A minibinder against the Nudix domain of an RNA pyrophosphohydrolase

The target was the Nudix hydrolase domain of RNA pyrophosphohydrolase from Xanthomonas axonopodis pv. citri: GFRPNVGIVLMRQDGQVFWARRVRRDGWQFPQGGMNTDETPVEAMYRELREETGLLPEHVELLGATPGWLRYRLPSRAVRRNERQVCIGQKQVWFLLQFTGDESHLKLDHTDTPEFDHWRWVDFWYPVEHVVMFKRGVYARALR

The starting design was a minibinder of 63 residues: SKLVYQEKNKKGTKSIRIFELKPGSYAVLLIDADAGTFRVEKYEPDSNITLEEVIEEAKKFLN

The two are predicted to dock like this:
């Protein structure tokens, strides 16, 4: 099956977007993460926002989400399960957020196990071209 | 890239934002607040499209 996941496009007023480097895995990505069992996608999105960037709901405005689940397959070397437990990919809802806070509100070290160690604002389309290869298709669909 | 145009319809239920990614290259962000959705349409540099033409097409979303 596909694991449920949410992604965040955090956009500054000038159209640049938040782009962050993972702590222990080389590669930059948007904030994203799996949904807990009893969460709605919106609840998961705000939890991931806080955990990964330190931002609270009052620091952003929710502009919209992709209208359904975007599915992508994991590379075959990442899928190793029996038939009942096979996770062949992720399914994602992407949220577009307008940043309305201050950069001082961004705290990558908010938790004991930060996801990111570095961040920058980048051009709106830059992440589609620079994310790891197996995510480029879903990033393009989320932003198309 | 930079935001070069934005507009909401009168009801505030739909909005467009247009970004110039580089000369002749545009991304159009289309936001439907009632549906709670967004999508992006991209124009490549070799389309020979002008910003004014992109704006005219994007405004159709606001109806």
């Amino acid at each position: 099956g596909f694991r449920p996941n949410v992604g965040i496009v955090l956009m500054r007023q000038d159209g640049q977007v938040f782009w962050a480097r993972r702590v222990r895995r080389d590669g930059w990505q948007f904030p994203q993460g799996g949904m807990n069992t009893d969460e709605t996608p919106v609840e998961a999105m705000y939890r991931e926002l806080r955990e990964e960037t330190g931002l609270l709901p009052e620091h952003v405005e929710l502009l919209g989400a992709t209208p359904g689940w975007l599915r992508y397959r994991l590379p075959s070397r990442a899928v190793r399960r029996n038939e009942r437990q096979v996770c062949i990919g992720q399914k994602q809802v992407w949220f577009l957020l307008q940043f309305t806070g201050d950069e001082s509100h961004l705290k990558l070290d908010h938790t004991d196990t930060p996801e990111f160690d570095h961040w920058r604002w980048v051009d709106f389309w830059y992440p589609v071209e620079h994310v790891v290869m197996f995510k480029r298709g879903v990033y393009a669909r989320a932003l198309r | 890239s930079k935001l070069v145009y934005q507009e909401k319809n009168k009801k505030g239920t739909k909005s467009i934002r247009i970004f110039e990614l580089k000369p002749g290259s545009y991304a159009v962000l289309l936001i439907d607040a009632d549906a709670g959705t967004f999508r992006v349409e991209k124009y490549e540099p070799d389309s020979n499209i002008t910003l004014e033409e992109v704006i005219e097409e994007a405004k159709k979303f606001l109806n």

The site on the target centered on a largely nonpolar patch formed by M11, L63 and L96, bordered by the strand segment G64 and A65 and by polar Q98. It continued across F124, W125 and L143 to a charged rim of D123, E129 and R144. The binder covered this surface with a sheet, using positions 17, 19 and 21 of its second strand, 27, 29 and 31 of its third, and 36 to 42 of its fourth.

All structures were predicted, and every outcome rested on a calculated assessment of the interface, not on measurement. Each mutant was compared with the parent sequence, meaning the best design up to that point, and all changes were in the binder.

F38R, in the fourth strand, was strongly disfavored by the calculation. The phenylalanine had rested against target G64, A65, T66, F95 and L96 while its backbone hydrogen-bonded to that of A65. With arginine, the binder could not be placed reliably, probably because a flexible, charged side chain was a poor replacement for a ring on this nonpolar surface.

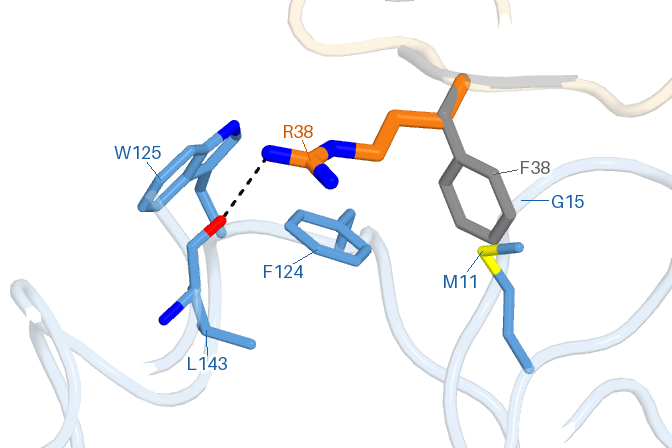
F38R near target M11, G15, F124, W125 and L143 (blue), with the old side chain gray, the new one orange and the old binder laid onto the new pose. In every panel, a dashed line is a polar contact in that particular model; a bond that most other predictions lack is treated as absent in the text.

With R17Y, in the second strand, predicted affinity stayed about the same, and the parent sequence was kept. Arginine's hydrogen bond to target Q98 gave way to tyrosine packing against target M11. Binder F19 and L29 lost their contacts with M11, while L29 gained one with target F124, suggesting that gains and losses roughly canceled.

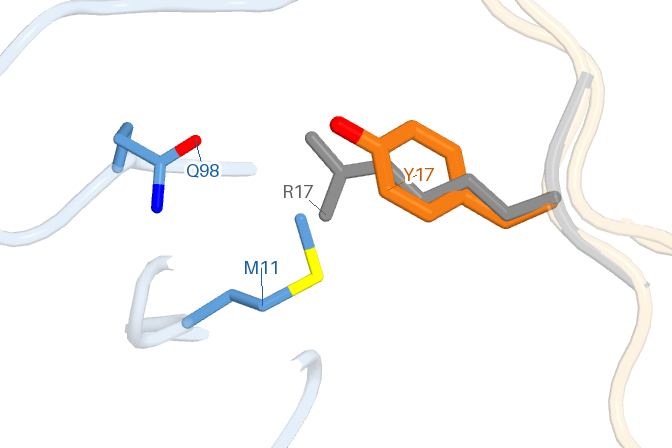
R17Y beside target M11 and Q98.

F19P was predicted to diminish binding sharply. F19 had covered target M11 and G15 from the second strand, and the mutant had no dependable bound arrangement. Proline removed both the aromatic ring and a backbone hydrogen-bond donor, so lost packing, a distorted sheet or both could have been responsible.

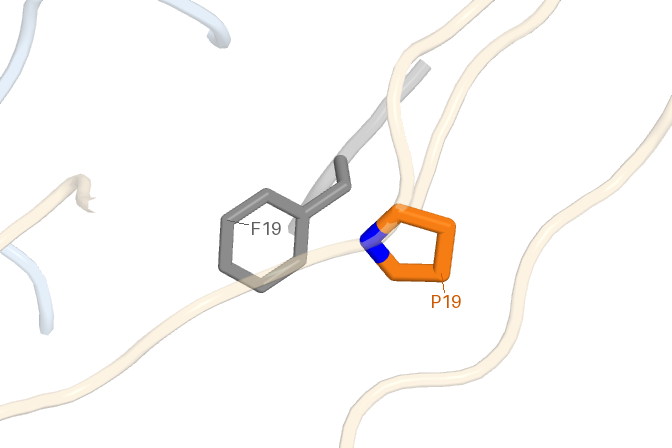
F19P, with the old binder superimposed on the new pose.

Predicted affinity decreased greatly for L29M+F38V+K42W. In the parent sequence, L29 lay against target M11 and L96, F38 against the surface around target A65, and K42 against target W125. No convincing complex emerged for the mutant. Loss of the F38 ring was a plausible cause, given F38R, but the effects of the three changes could not be separated.

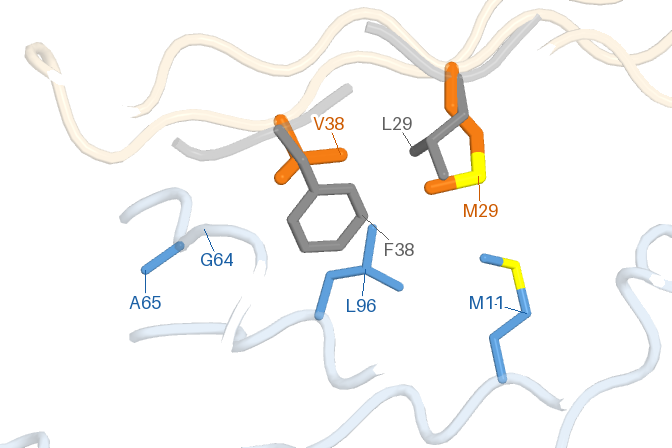
F38V and L29M near target M11, G64, A65 and L96, with the old binder laid onto the new pose.

The calculation heavily disfavored V40E. This fourth-strand valine had contacted target F124, L143 and R144 and shared a backbone hydrogen bond with R144. Glutamate left the binder's placement uncertain. The cost of stripping water from a carboxylate among nonpolar groups presumably outweighed any attraction to the arginine.

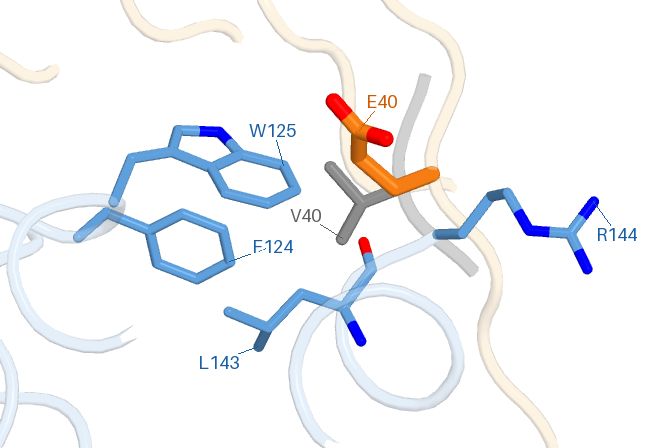
V40E with target F124, W125, L143 and R144.

G36H decreased predicted affinity. The glycine had paired the fourth strand with the backbone of target A65, whereas the mutant had no well-defined binding mode. The position may have offered little room for a side chain, or required backbone angles most accessible to glycine.

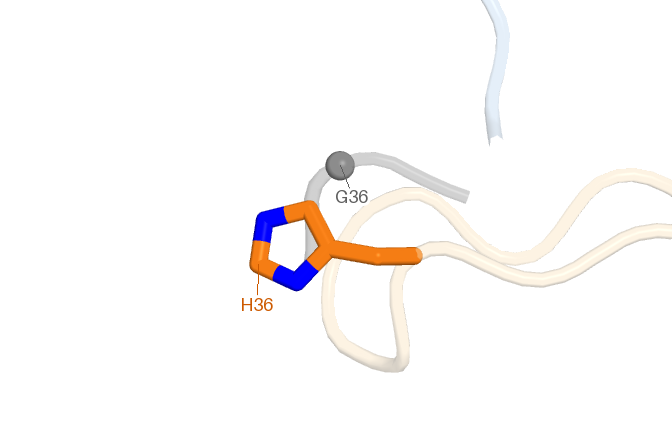
A close view of G36H in the binder.

G36I was also disfavored. Again the complex was too uncertain to show whether the bond to target A65 survived. Similar results for a polar ring and a branched hydrocarbon pointed to size or backbone geometry, more than polarity, as the likely constraint.

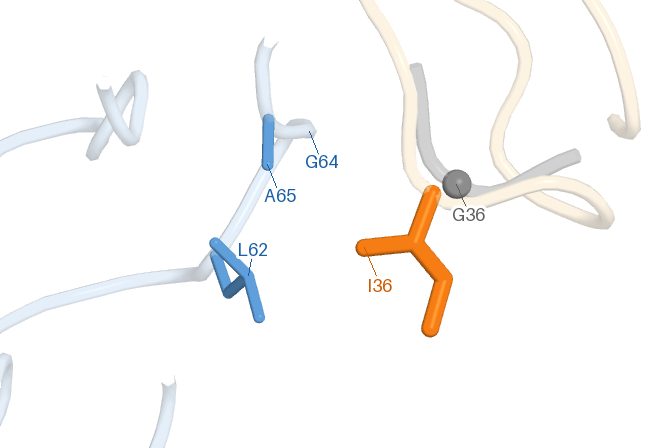
G36I near target L62, G64 and A65.

R17I probably decreased predicted affinity and was not retained. The hydrogen bond to target Q98 disappeared, and isoleucine only grazed target M11. New contacts arose elsewhere, including a backbone bond between binder E41 and target R144. Unlike tyrosine, the shorter side chain seemed to offer little packing in return for the lost polar contact.

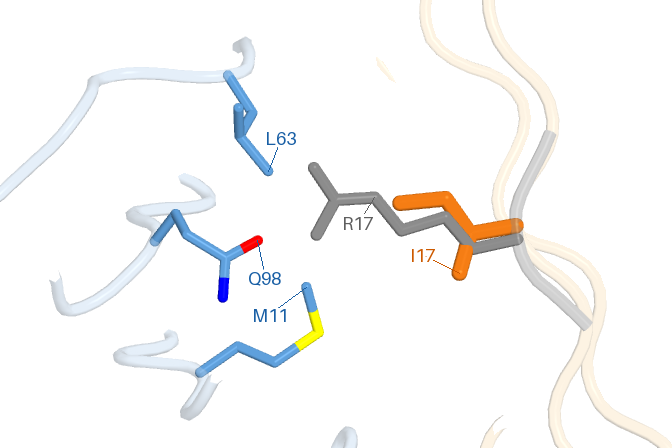
R17I with target M11, L63 and Q98.

V40M was predicted to boost binding, and this mutant became the parent sequence. Methionine kept the contact with target F124 and the backbone bond to R144, but exchanged packing against L143 and R144 for packing against W125. Its flexible, polarizable side chain may have suited the two aromatic rings better than valine did. Elsewhere, binder S1 gained a hydrogen bond to the backbone of target D14, and binder I31 lost contact with target L96.

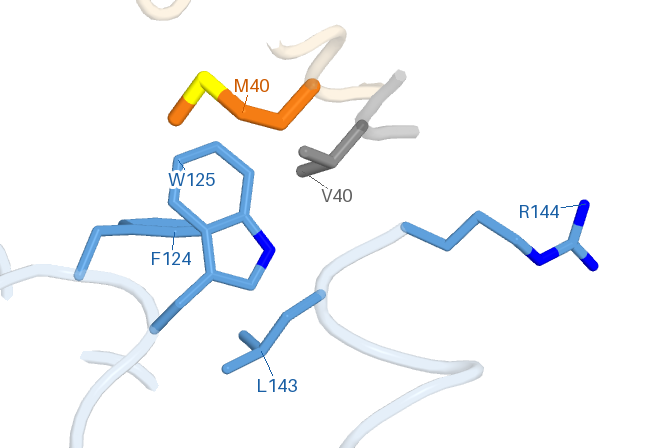
V40M among target F124, W125, L143 and R144.

L21E was favored by the calculation and was carried forward alongside V40M. Leucine had leaned on target W125 from the second strand, whereas glutamate only brushed D123, F124 and W125. The backbone bond of binder M40 also shifted from target R144 to L143. These contacts did not readily explain the gain, particularly with an acidic target residue nearby.

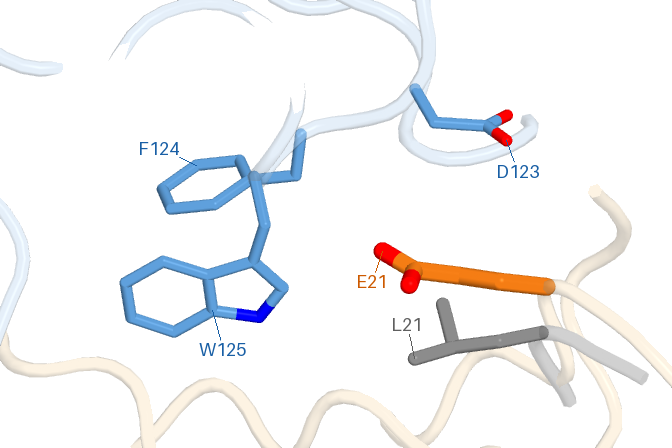
L21E beside target D123, F124 and W125.

K42R left predicted affinity essentially unchanged, so the parent sequence stood. Like lysine, arginine lay against target W125, and it added a salt bridge to target E129. It also came close to the positive charge of target R144, a repulsion that may have offset the new attraction.

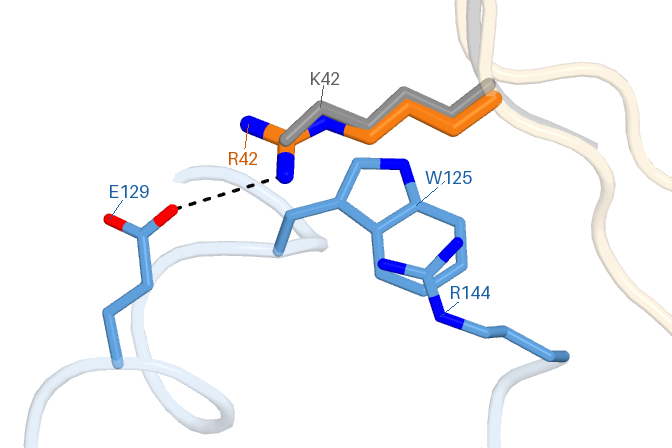
K42R with target W125, E129 and R144.

For K42N, predicted affinity decreased. Asparagine still touched target W125 and even hydrogen-bonded to it, and binder R39 gained a contact with target R144, so the contacts gave no clear reason. A long, positive side chain may simply have been better matched to the tryptophan ring and nearby target E129.

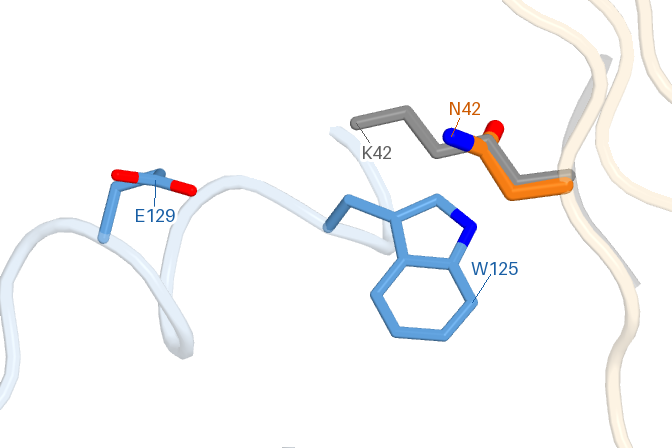
K42N near target W125 and E129.

L29V, in the third strand, was predicted to diminish binding. Leucine had reached both M11 and L96 of the target, but valine made only marginal contact with L96. Binder M40 also lost its backbone bond to target L143. Although binder A27 gained contacts with target F124 and W125, valine appeared too short to fill the center of the interface.

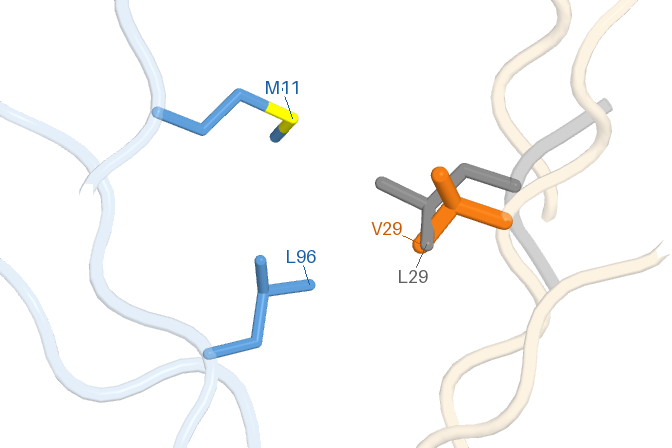
L29V with target M11 and L96.

R17F+A27V+R39K was strongly disfavored. In the parent sequence, R17 hydrogen-bonded to target Q98, A27 lightly touched target W125, and R39 skimmed target L143 and R144. The mutant gave no trustworthy complex. The lost hydrogen bond alone seemed an insufficient reason, since R17Y had been tolerated. Crowding at position 27 was possible, but no single change could be blamed.

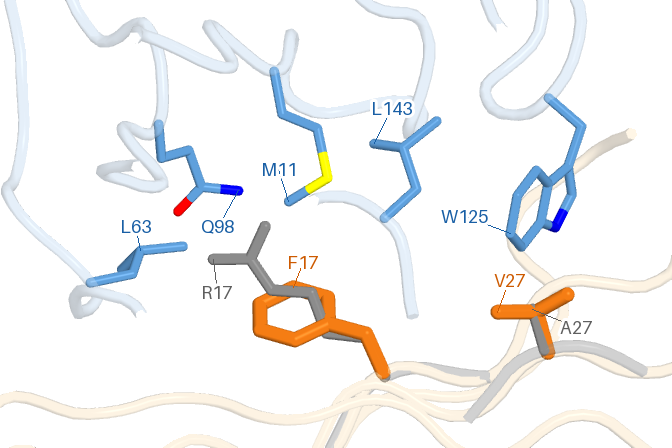
R17F and A27V near target M11, L63, Q98, W125 and L143, with the old binder laid onto the new pose.

With M40G+K42R+S47Q, predicted affinity increased greatly, and all three changes were kept. Glycine gave up methionine's packing against target F124 and W125 but preserved the backbone bond to L143. R42 rested on target W125 and formed the salt bridge to E129, now without the close approach to R144. Loop position 47 made no steady target contact before or after. Meanwhile, binder E21 gained hydrogen bonds to the backbone of target F124 and W125, and binder L29 reached F124.

Removing the side chain at position 40 may have let the sheet settle so that its other residues engaged more fully. K42R alone had been neutral, which suggested that the gain required at least one of the other changes, but neither was tested separately.

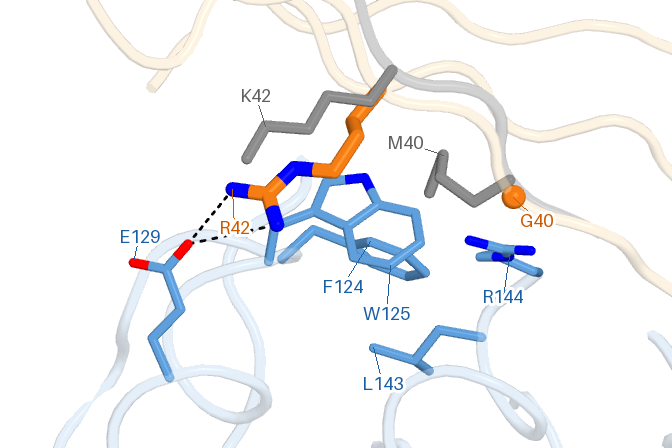
M40G and K42R with target F124, W125, E129, L143 and R144.

This mutant was the best design overall. It differed from the start by L21E+V40G+K42R+S47Q, was strongly favored over it by the calculation, and had a confidently predicted interface. Its sequence was: SKLVYQEKNKKGTKSIRIFEEKPGSYAVLLIDADAGTFRGERYEPDQNITLEEVIEEAKKFLN

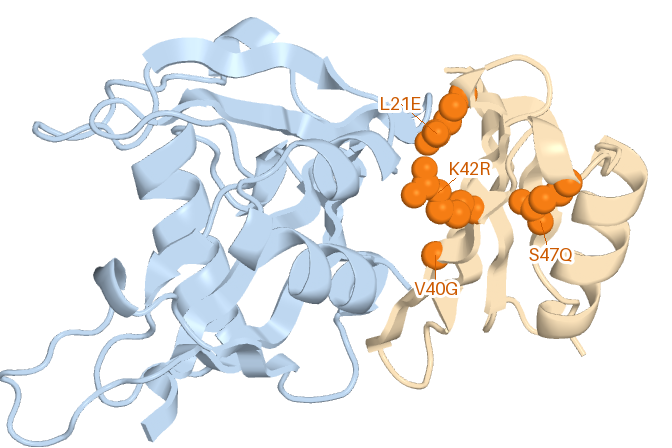
The whole final complex, with the target pale blue, the binder pale orange and the side chains that differ from the start as orange spheres.

Against this target, the predictions favored a sheet whose fourth strand made backbone hydrogen bonds to target A65 and L143, supported by large nonpolar side chains. Binder F38 covered the surface around target A65 and L96, F19 covered target M11 and G15, and L29 spanned target M11, L96 and F124. Glycine was preferred at position 36. At position 40, methionine was favored over valine, yet the best combination carried glycine, so side-chain packing there appeared dispensable in that setting.

At the rim, the best design used binder E21 to hydrogen-bond to the target backbone at F124 and W125, and a long, positive residue at 42 to lie against target W125 near E129. Position 17 accepted either arginine reaching target Q98 or tyrosine against target M11. The predictions argued against arginine at 38, glutamate at 40, proline at 19, bulky side chains at 36, and shorter ones at 29, 42 and probably 17.